Client: The target is Bacterial toxin 47 domain-containing protein: MYLSENSNSKIDGVINETLSGKKNFTSSTTLTSDEALAAGLKFLGAGYKEIGKPGSGVYHSADGTKEFRIDSGSIGGAHAPGVPHVHFGVKNPETGKYISNNHVPYED

My starting nanobody is: QVQLQESGGGLVQAGGSLRLSCAASGSIFRISVTTWYRQAPGKQREWVATMLRSGATAYASSVEGRFTLSRDNAKNTVYLQMNSLKPEDTAVYYCNLLSFRGSYWGQGTQVTVSS

Modelled complex:
């Protein structure tokens, strides 16, 4: 593994807290943009696909239970730029509702 | 539309080597994480190796030490050097590019390793 041990620990922590988490929370871990993409790939696994039109930014695992979503903008309301973030979700495949929806900030 | 092309597959005897290429348009290539996956007949697609935009690499344990990623930014190409090939490496190999602007897949290139 060529990622640093710190990067791997942060990525695995985000994945584990998502798998164990509650609907709608914000990670205390901030990733770099590279780490966010790496975490998305690891979380989704092989066979992931983009959902909707090309460019949607919504990706599902092969079985549809895991969602990685790239927020095209995390700019807040008027005059308050938001922190860019990605979403890691676990969904009930029968209902489409989130079991877990983790908001993970990233920076570079 | 972005076009992503894998190449370099073929038939090789066990112990041999192949180099796979994944080439794409420069505007997507430079902002993407590049990943190789493989899928053998009747099996699920599995992760092989990833190169981050920084150049950092990671490998599945089944290929570590035998496969090496490298990159040629002038040609917008990531290479997967596959050495010491085994029959269990036989699969269709797929390249994927993921960025904050989208995800793109190639059509796959067949690697067949005979005993």
């Amino acid at each position: 593994m060529y990622l640093s041990e710190n990067s791997n620990s942060k990525i695995d922590g985000v994945i584990n807290e998502t798998l164990s988490g509650k609907k709608n929370f914000t990670s205390s871990t901030t990733l770099t943009s590279d780490e966010a993409l790496a975490a998305g790939l690891k979380f989704l696994g092989a066979g992931y696909k983009e959902i909707g039109k090309p460019g949607s930014g919504v990706y599902h695992s092969a079985d549809g239970t895991k969602e990685f979503r790239i927020d095209s903008g995390s700019i807040g309301g008027a005059h308050a730029p938001g922190v860019p973030h990605v979403h890691f979700g676990v969904k009930n495949p029968e209902t489409g509702k989130y079991i877990s929806n983790n908001h993970v900030p990233y920076e570079d | 539309q972005v076009q992503l092309q894998e190449s370099g597959g073929g038939l090789v005897q066990a112990g041999g080597s192949l180099r796979l290429s994944c080439a794409a348009s420069g505007s997507i290539f430079r902002i993407s994480v590049t990943t190789w996956y493989r899928q053998a007949p009747g099996k699920q697609r599995e992760w092989v190796a990833t190169m981050l935009r920084s150049g950092a690499t990671a490998y599945a344990s089944s290929v570590e030490g035998r496969f090496t990623l490298s990159r040629d930014n002038a040609k917008n190409t990531v290479y997967l050097q596959m050495n010491s090939l085994k029959p269990e490496d036989t699969a269709v190999y797929y390249c994927n590019l993921l960025s904050f602007r989208g995800s793109y897949w190639g059509q796959g290139t067949q690697v067949t390793v005979s005993s």

Consultant: Every structure and outcome here is computed, not measured.

Client: Numbering each chain sequentially, the first mutant is Y59I with N96Y. Binder Y59 in CDR2 has no steady contact; N96 in CDR3 hydrogen-bonds to target Y48. Is it a weaker or stronger partner?

Consultant: Much weaker, the predictions suggest. No reliable pose emerges; tyrosine may be too bulky to replace asparagine's bond.

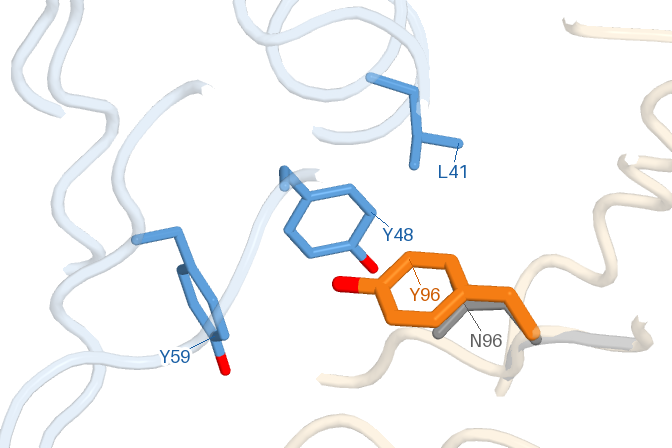
N96Y overlaid on the earlier pose, with the old side chain gray, the new orange, and target L41, Y48 and Y59 blue. In every panel, a dashed line is a polar contact in that particular model; the text goes by what most predictions agree on, which may be fewer bonds.

Client: Binder R53 bonds to target S33 and D34, and F100 lies against target S33, L37, I70 and Y106. Would I regret ordering R53H, N96F and F100M?

Consultant: Probably; predicted binding gets far worse. The placement is uncertain, but a salt bridge, a hydrogen bond and aromatic packing are all at risk.

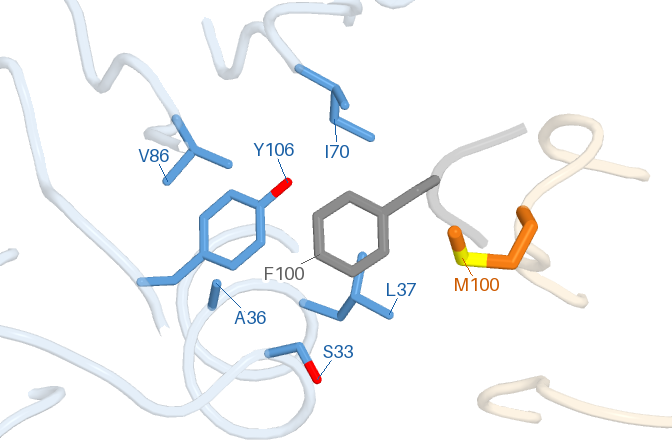
F100M overlaid on the earlier pose, near target L37, I70 and Y106.

Client: Binder V33 in CDR1 touches target L37 and L41, while A56 grazes target L3. Do V33I, R53L and A56T undermine the current lead?

Consultant: Yes, severely, in the predictions. No convincing complex forms, perhaps partly because leucine cannot pair with the charge on target D34.

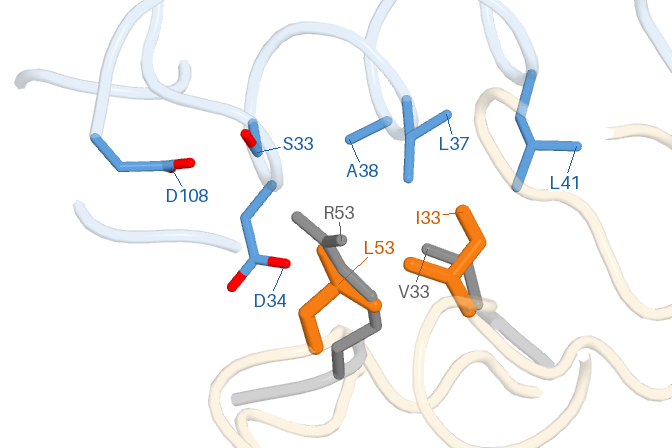
R53L and V33I near target S33, D34, L37 and L41.

Client: Binder L98 meets target L37, L41 and Y59, and G102 skims that tyrosine. Which way does binding move with A56M, L98M and G102W?

Consultant: Sharply downward, as modelled. The pose is unresolved; tryptophan may not fit where glycine sits.

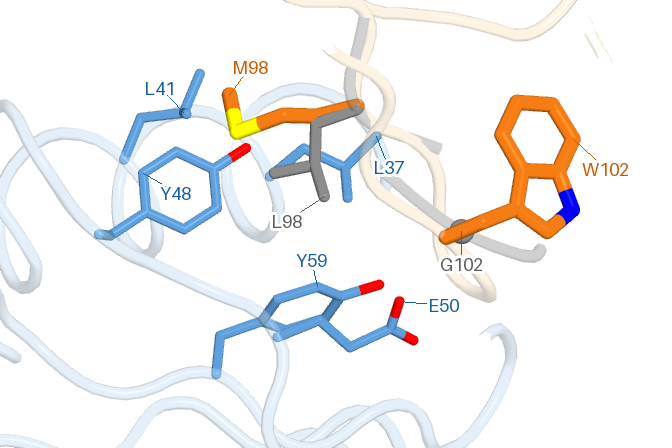
L98M and G102W overlaid on the earlier pose, near target L37, L41 and Y59.

Client: Binder T57 makes a backbone bond with target Y2; S99 brushes target L37, Y59 and I70. Is T57W with S99R weaker or stronger?

Consultant: Much stronger, by prediction, so it becomes the current lead. W57 rests on target M1 and Y2, R99 and F100 gain backbone hydrogen bonds to target Y59, and L98 reaches target Y48. CDR3 may be better seated, though neither edit earns sole credit.

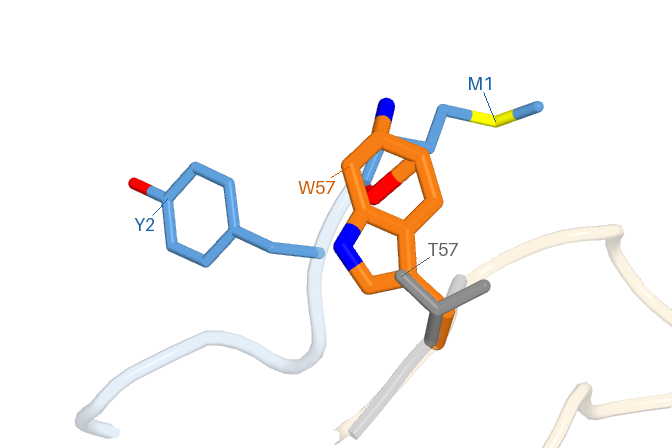
T57W beside target M1 and Y2.

Client: Would I regret R53K, W57T and L98F? They alter the salt bridge to target D34, that tryptophan contact, and the leucine touching target L37, L41, Y48 and Y59.

Consultant: No, predicted binding improves, and all three carry forward. F98 keeps the leucine's partners and adds target L44 and F68. K53 loses the salt bridge but hydrogen-bonds to target S33 and D34, while T57 only grazes target Y2. Filling the hydrophobic pocket plausibly outweighs the losses.

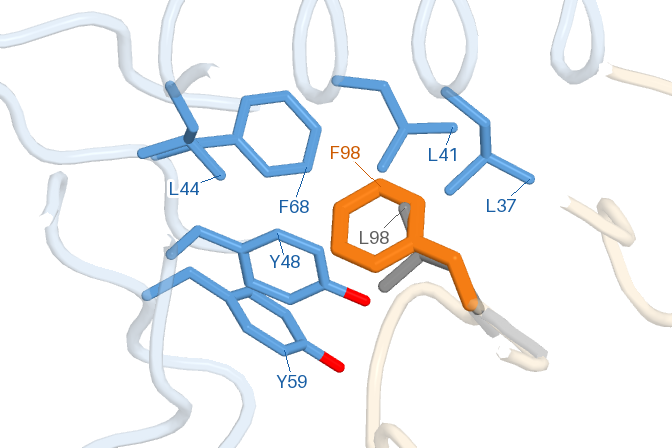
L98F among target L37, L41, L44, Y48, Y59 and F68.

Client: Binder A58 touches target M1 and Y2, R101 contacts target G55, S56 and I70, and G102 makes backbone bonds to target E50 and Y59. Do A58V, R101K and G102S undermine that?

Consultant: Yes, computed binding falls steeply, with no dependable pose. The CDR3 turn may need glycine's flexibility or arginine's reach.

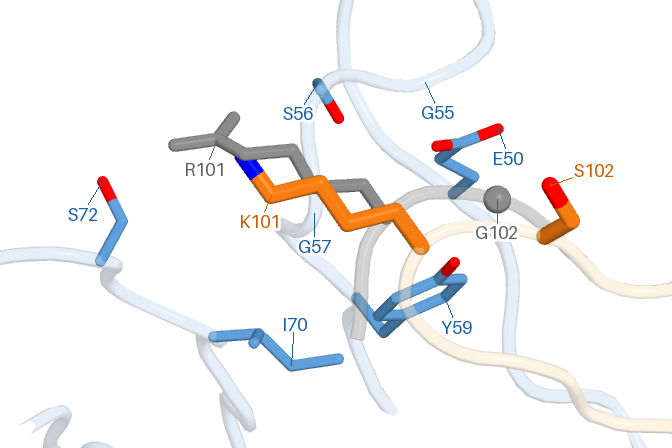
R101K and G102S near target E50, G55, S56 and Y59.

Client: Binder L52 sits against target L3 and D34, and F98 fills its pocket. Where does binding go with L52I and F98V?

Consultant: Far downward, in the predictions. No pose is trustworthy; valine probably leaves much of the pocket empty.

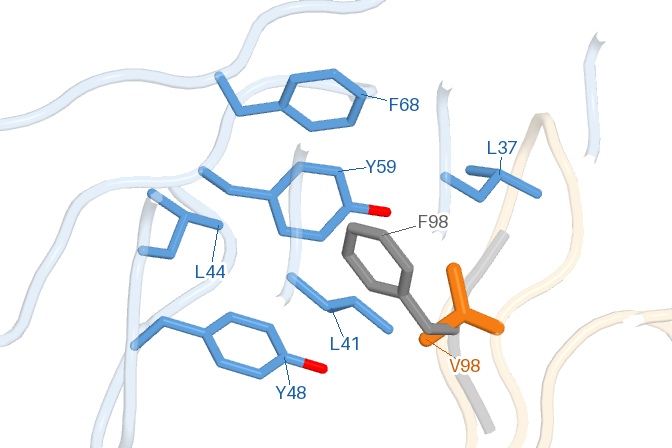
F98V among target L37, L41, L44 and F68.

Client: Binder I31 has no steady contact, V33 touches target L37 and L41, and A58 meets target M1 and Y2. Is the I31R, V33A, A58I mutant weaker or stronger?

Consultant: Stronger, as modelled, and it becomes the current lead. R31 grazes target L37, and A33 retains only that leucine. I58 and A56 settle against target L3, while T57 pairs its backbone with target M1. CDR2 may grip the target's N-terminus better, but the edits cannot be separated.

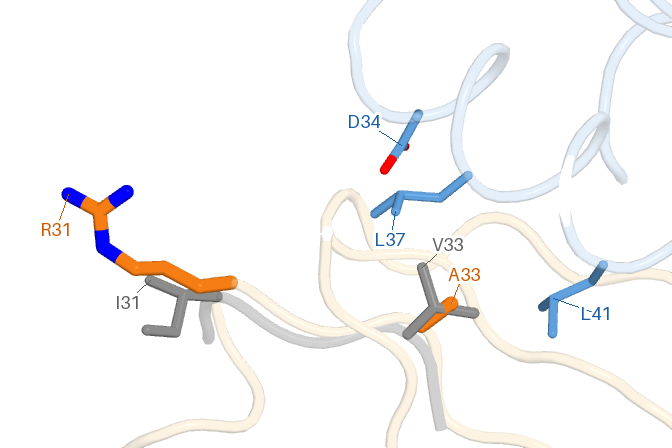
V33A and I31R near target D34, L37 and L41.

Client: Binder S54 bonds to target D34, binder Y59 touches target Y2, and F100 nestles among target residues including A36, F68 and V86. Would I regret S54T, Y59M and F100L?

Consultant: Probably; expected binding is far worse. T54 keeps its bonds, but M59 has no steady partner, L100 loses target S33, A36 and V86, and G102 releases target E50. Losing aromatic packing is the likely cost.

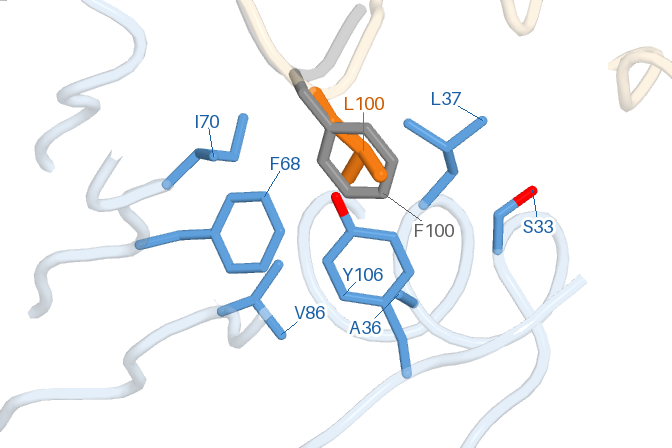
F100L among target S33, A36, F68, V86 and Y106.

Client: F98L and R99S restore starting residues at the pocket and at the backbone bond to target Y59. Do they undermine the current lead?

Consultant: Yes, greatly, by prediction. L98 misses target L44, Y48 and F68, and S99 lacks that bond. This suggests the pair contributes to the earlier gains, without showing each one's share.

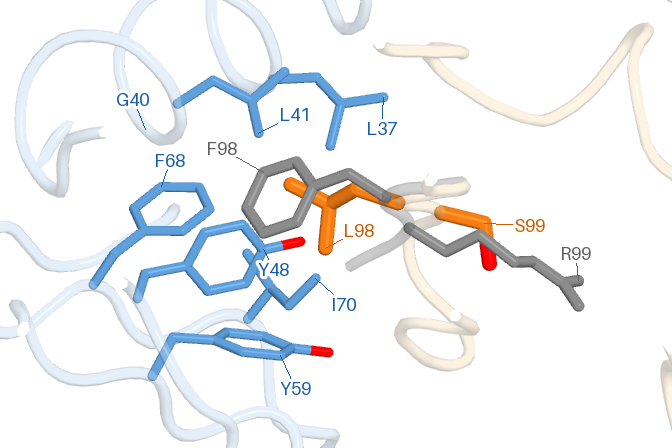
F98L and R99S near target L37, Y48, Y59 and F68.

Client: Binder A56 and T57 hold the target's N-terminus, and F100 its hydrophobic patch around I70. Which direction does binding take with A56M, T57G and F100T?

Consultant: Steeply downward, as computed, with no settled pose. Glycine may loosen the backbone pairing, and small, polar threonine seems a poor substitute for a ring.

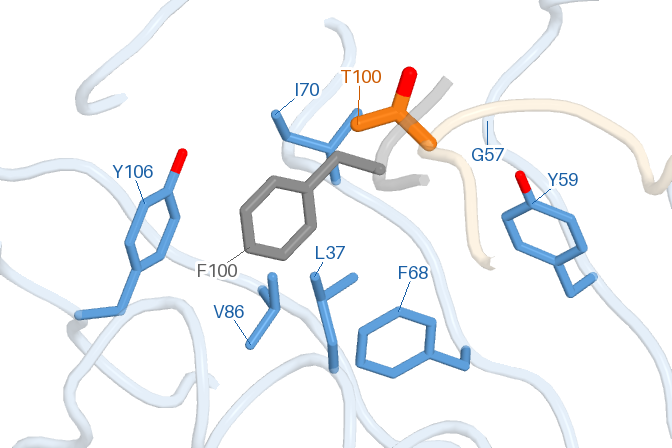
F100T overlaid on the earlier pose, near target F68, I70 and Y106.

Client: Binder K53 contacts target S33, D34 and L37; F98 reaches target L44 and F68. Is K53R with F98Y a weaker or stronger partner?

Consultant: Far weaker, it appears from the predictions, with no clear placement. Earlier leads accommodate R53, so I suspect the cost of burying tyrosine's hydroxyl.

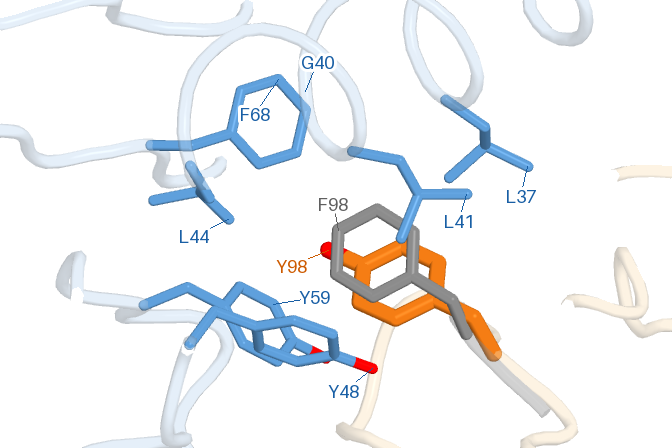
F98Y overlaid on the earlier pose, near target L41, L44 and F68.

Client: Binder T35 grazes target L41, A56 touches target L3, and R101 bonds to target S56's backbone. Would I regret T35K, A56V and R101L?

Consultant: Probably; modelled binding drops a long way, and the pose is unclear. Leucine cannot donate arginine's bond, and lysine may put charge against a hydrophobic surface.

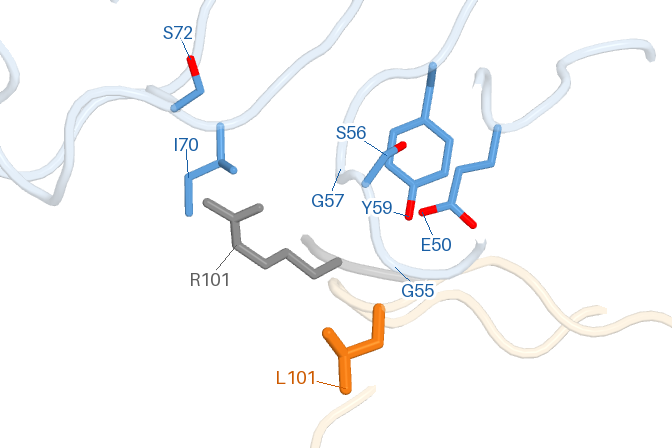
R101L overlaid on the earlier pose, near target G55, S56 and I70.

Client: Binder R99 and G102 bond to target Y59, and S103 to target Y48. Do R99F, G102P and S103F undermine that network?

Consultant: Yes, predicted binding suffers badly. No credible pose remains; proline may distort the turn, and F103 lacks serine's hydroxyl.

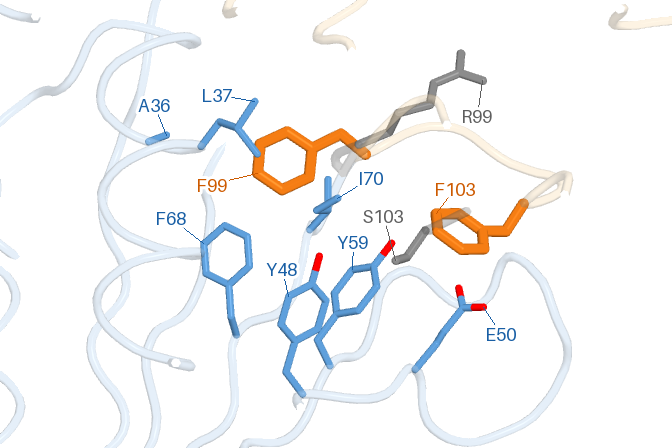
R99F and S103F near target Y48, E50 and Y59.

Client: Binder S54 hydrogen-bonds to target D34, and F98 occupies the pocket. Which way does binding move with S54Y and F98Y?

Consultant: Far downward, by computation, with no reliable arrangement. The hydroxyl at 98 is again suspect, though Y54 could also crowd target D34.

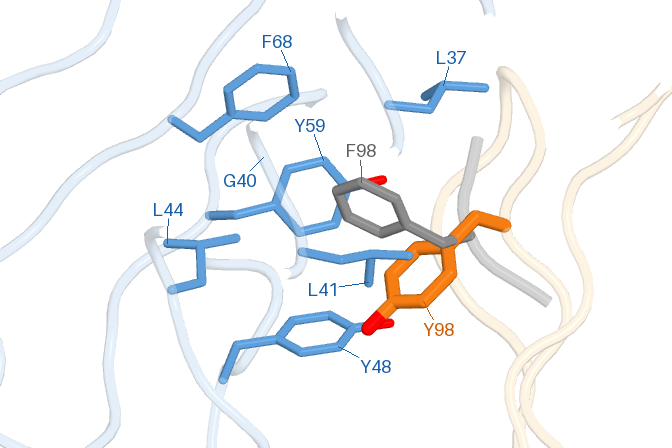
F98Y overlaid on the earlier pose, near target L37, G40 and Y48.

Client: Binder Y59 leans on target Y2, and F98 on target L41 and its neighbors. Is Y59K with F98W weaker or stronger?

Consultant: Much weaker, as predicted, and its placement is doubtful. Tryptophan may overfill the pocket, while lysine gives up an aromatic contact.

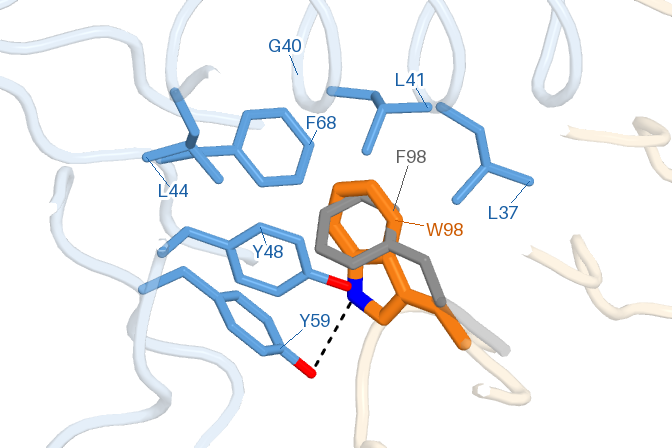
F98W among target L41, L44, Y59 and F68.

Client: Binder N96 and S103 both hydrogen-bond to target Y48, and T35 skims target L41. Would I regret T35V, N96Y and S103I?

Consultant: Probably; computed binding is far poorer. No pose stands out, possibly because target Y48 loses both small polar partners.

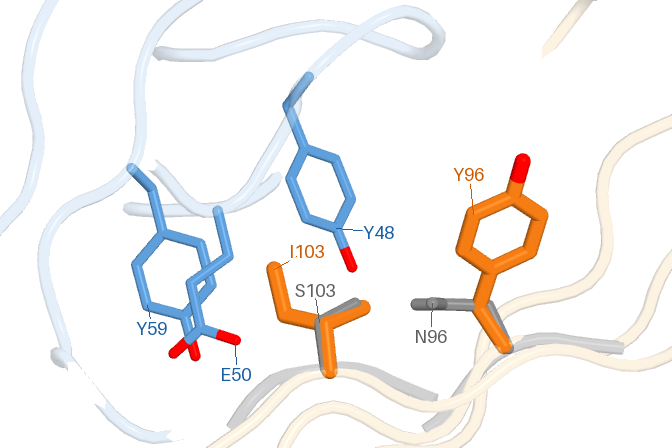
S103I and N96Y overlaid on the earlier pose, near target Y48, E50 and Y59.

Client: Do F98L and G102I undermine the current lead's pocket packing and its backbone bonds to target E50 and Y59?

Consultant: Yes, heavily, in the predictions, leaving no convincing pose. Other designs with L98 do dock, which hints that branched isoleucine disrupts the glycine turn.

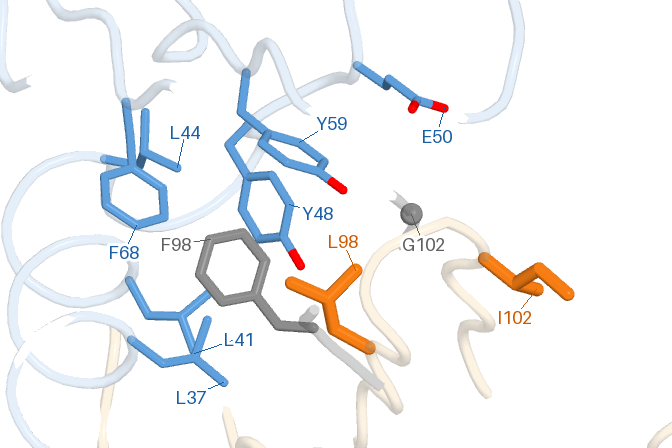
F98L and G102I near target L44, E50, Y59 and F68.

Client: Which design comes out best overall?

Consultant: The one carrying I31R, V33A, R53K, A58I, L98F and S99R. It has a confidently modelled interface and is predicted to bind far better than the start: QVQLQESGGGLVQAGGSLRLSCAASGSIFRRSATTWYRQAPGKQREWVATMLKSGATIYASSVEGRFTLSRDNAKNTVYLQMNSLKPEDTAVYYCNLFRFRGSYWGQGTQVTVSS

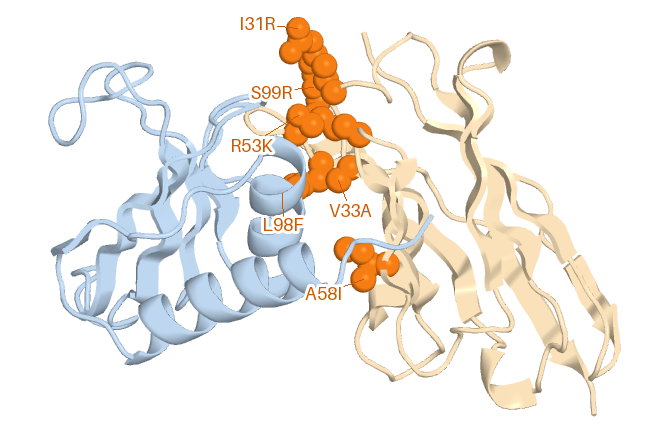
The final complex, target pale blue and binder pale orange, with side chains that differ from the start as orange spheres.

Client: What does this target want from a binder?

Consultant: The predictions favor two phenylalanines in CDR3: F98 in the pocket lined by target L37, L41, L44 and F68, and F100 against target I70, V86 and Y106. Around them, they favor R99 and flexible G102 for backbone bonds to target Y59, R101 reaching target S56, and small polar N96 and S103 for target Y48.

In CDR2, they favor K53 and S54 hydrogen-bonding at target S33 and D34, T57 pairing with the target's N-terminal backbone, and nonpolar L52, A56 and I58 against target L3.

They disfavor smaller, larger or hydroxyl-bearing replacements at 98, losing the ring at 100, and bulk at 96, 102 or 103. Every mutant combines edits, so these preferences for single positions remain inferences.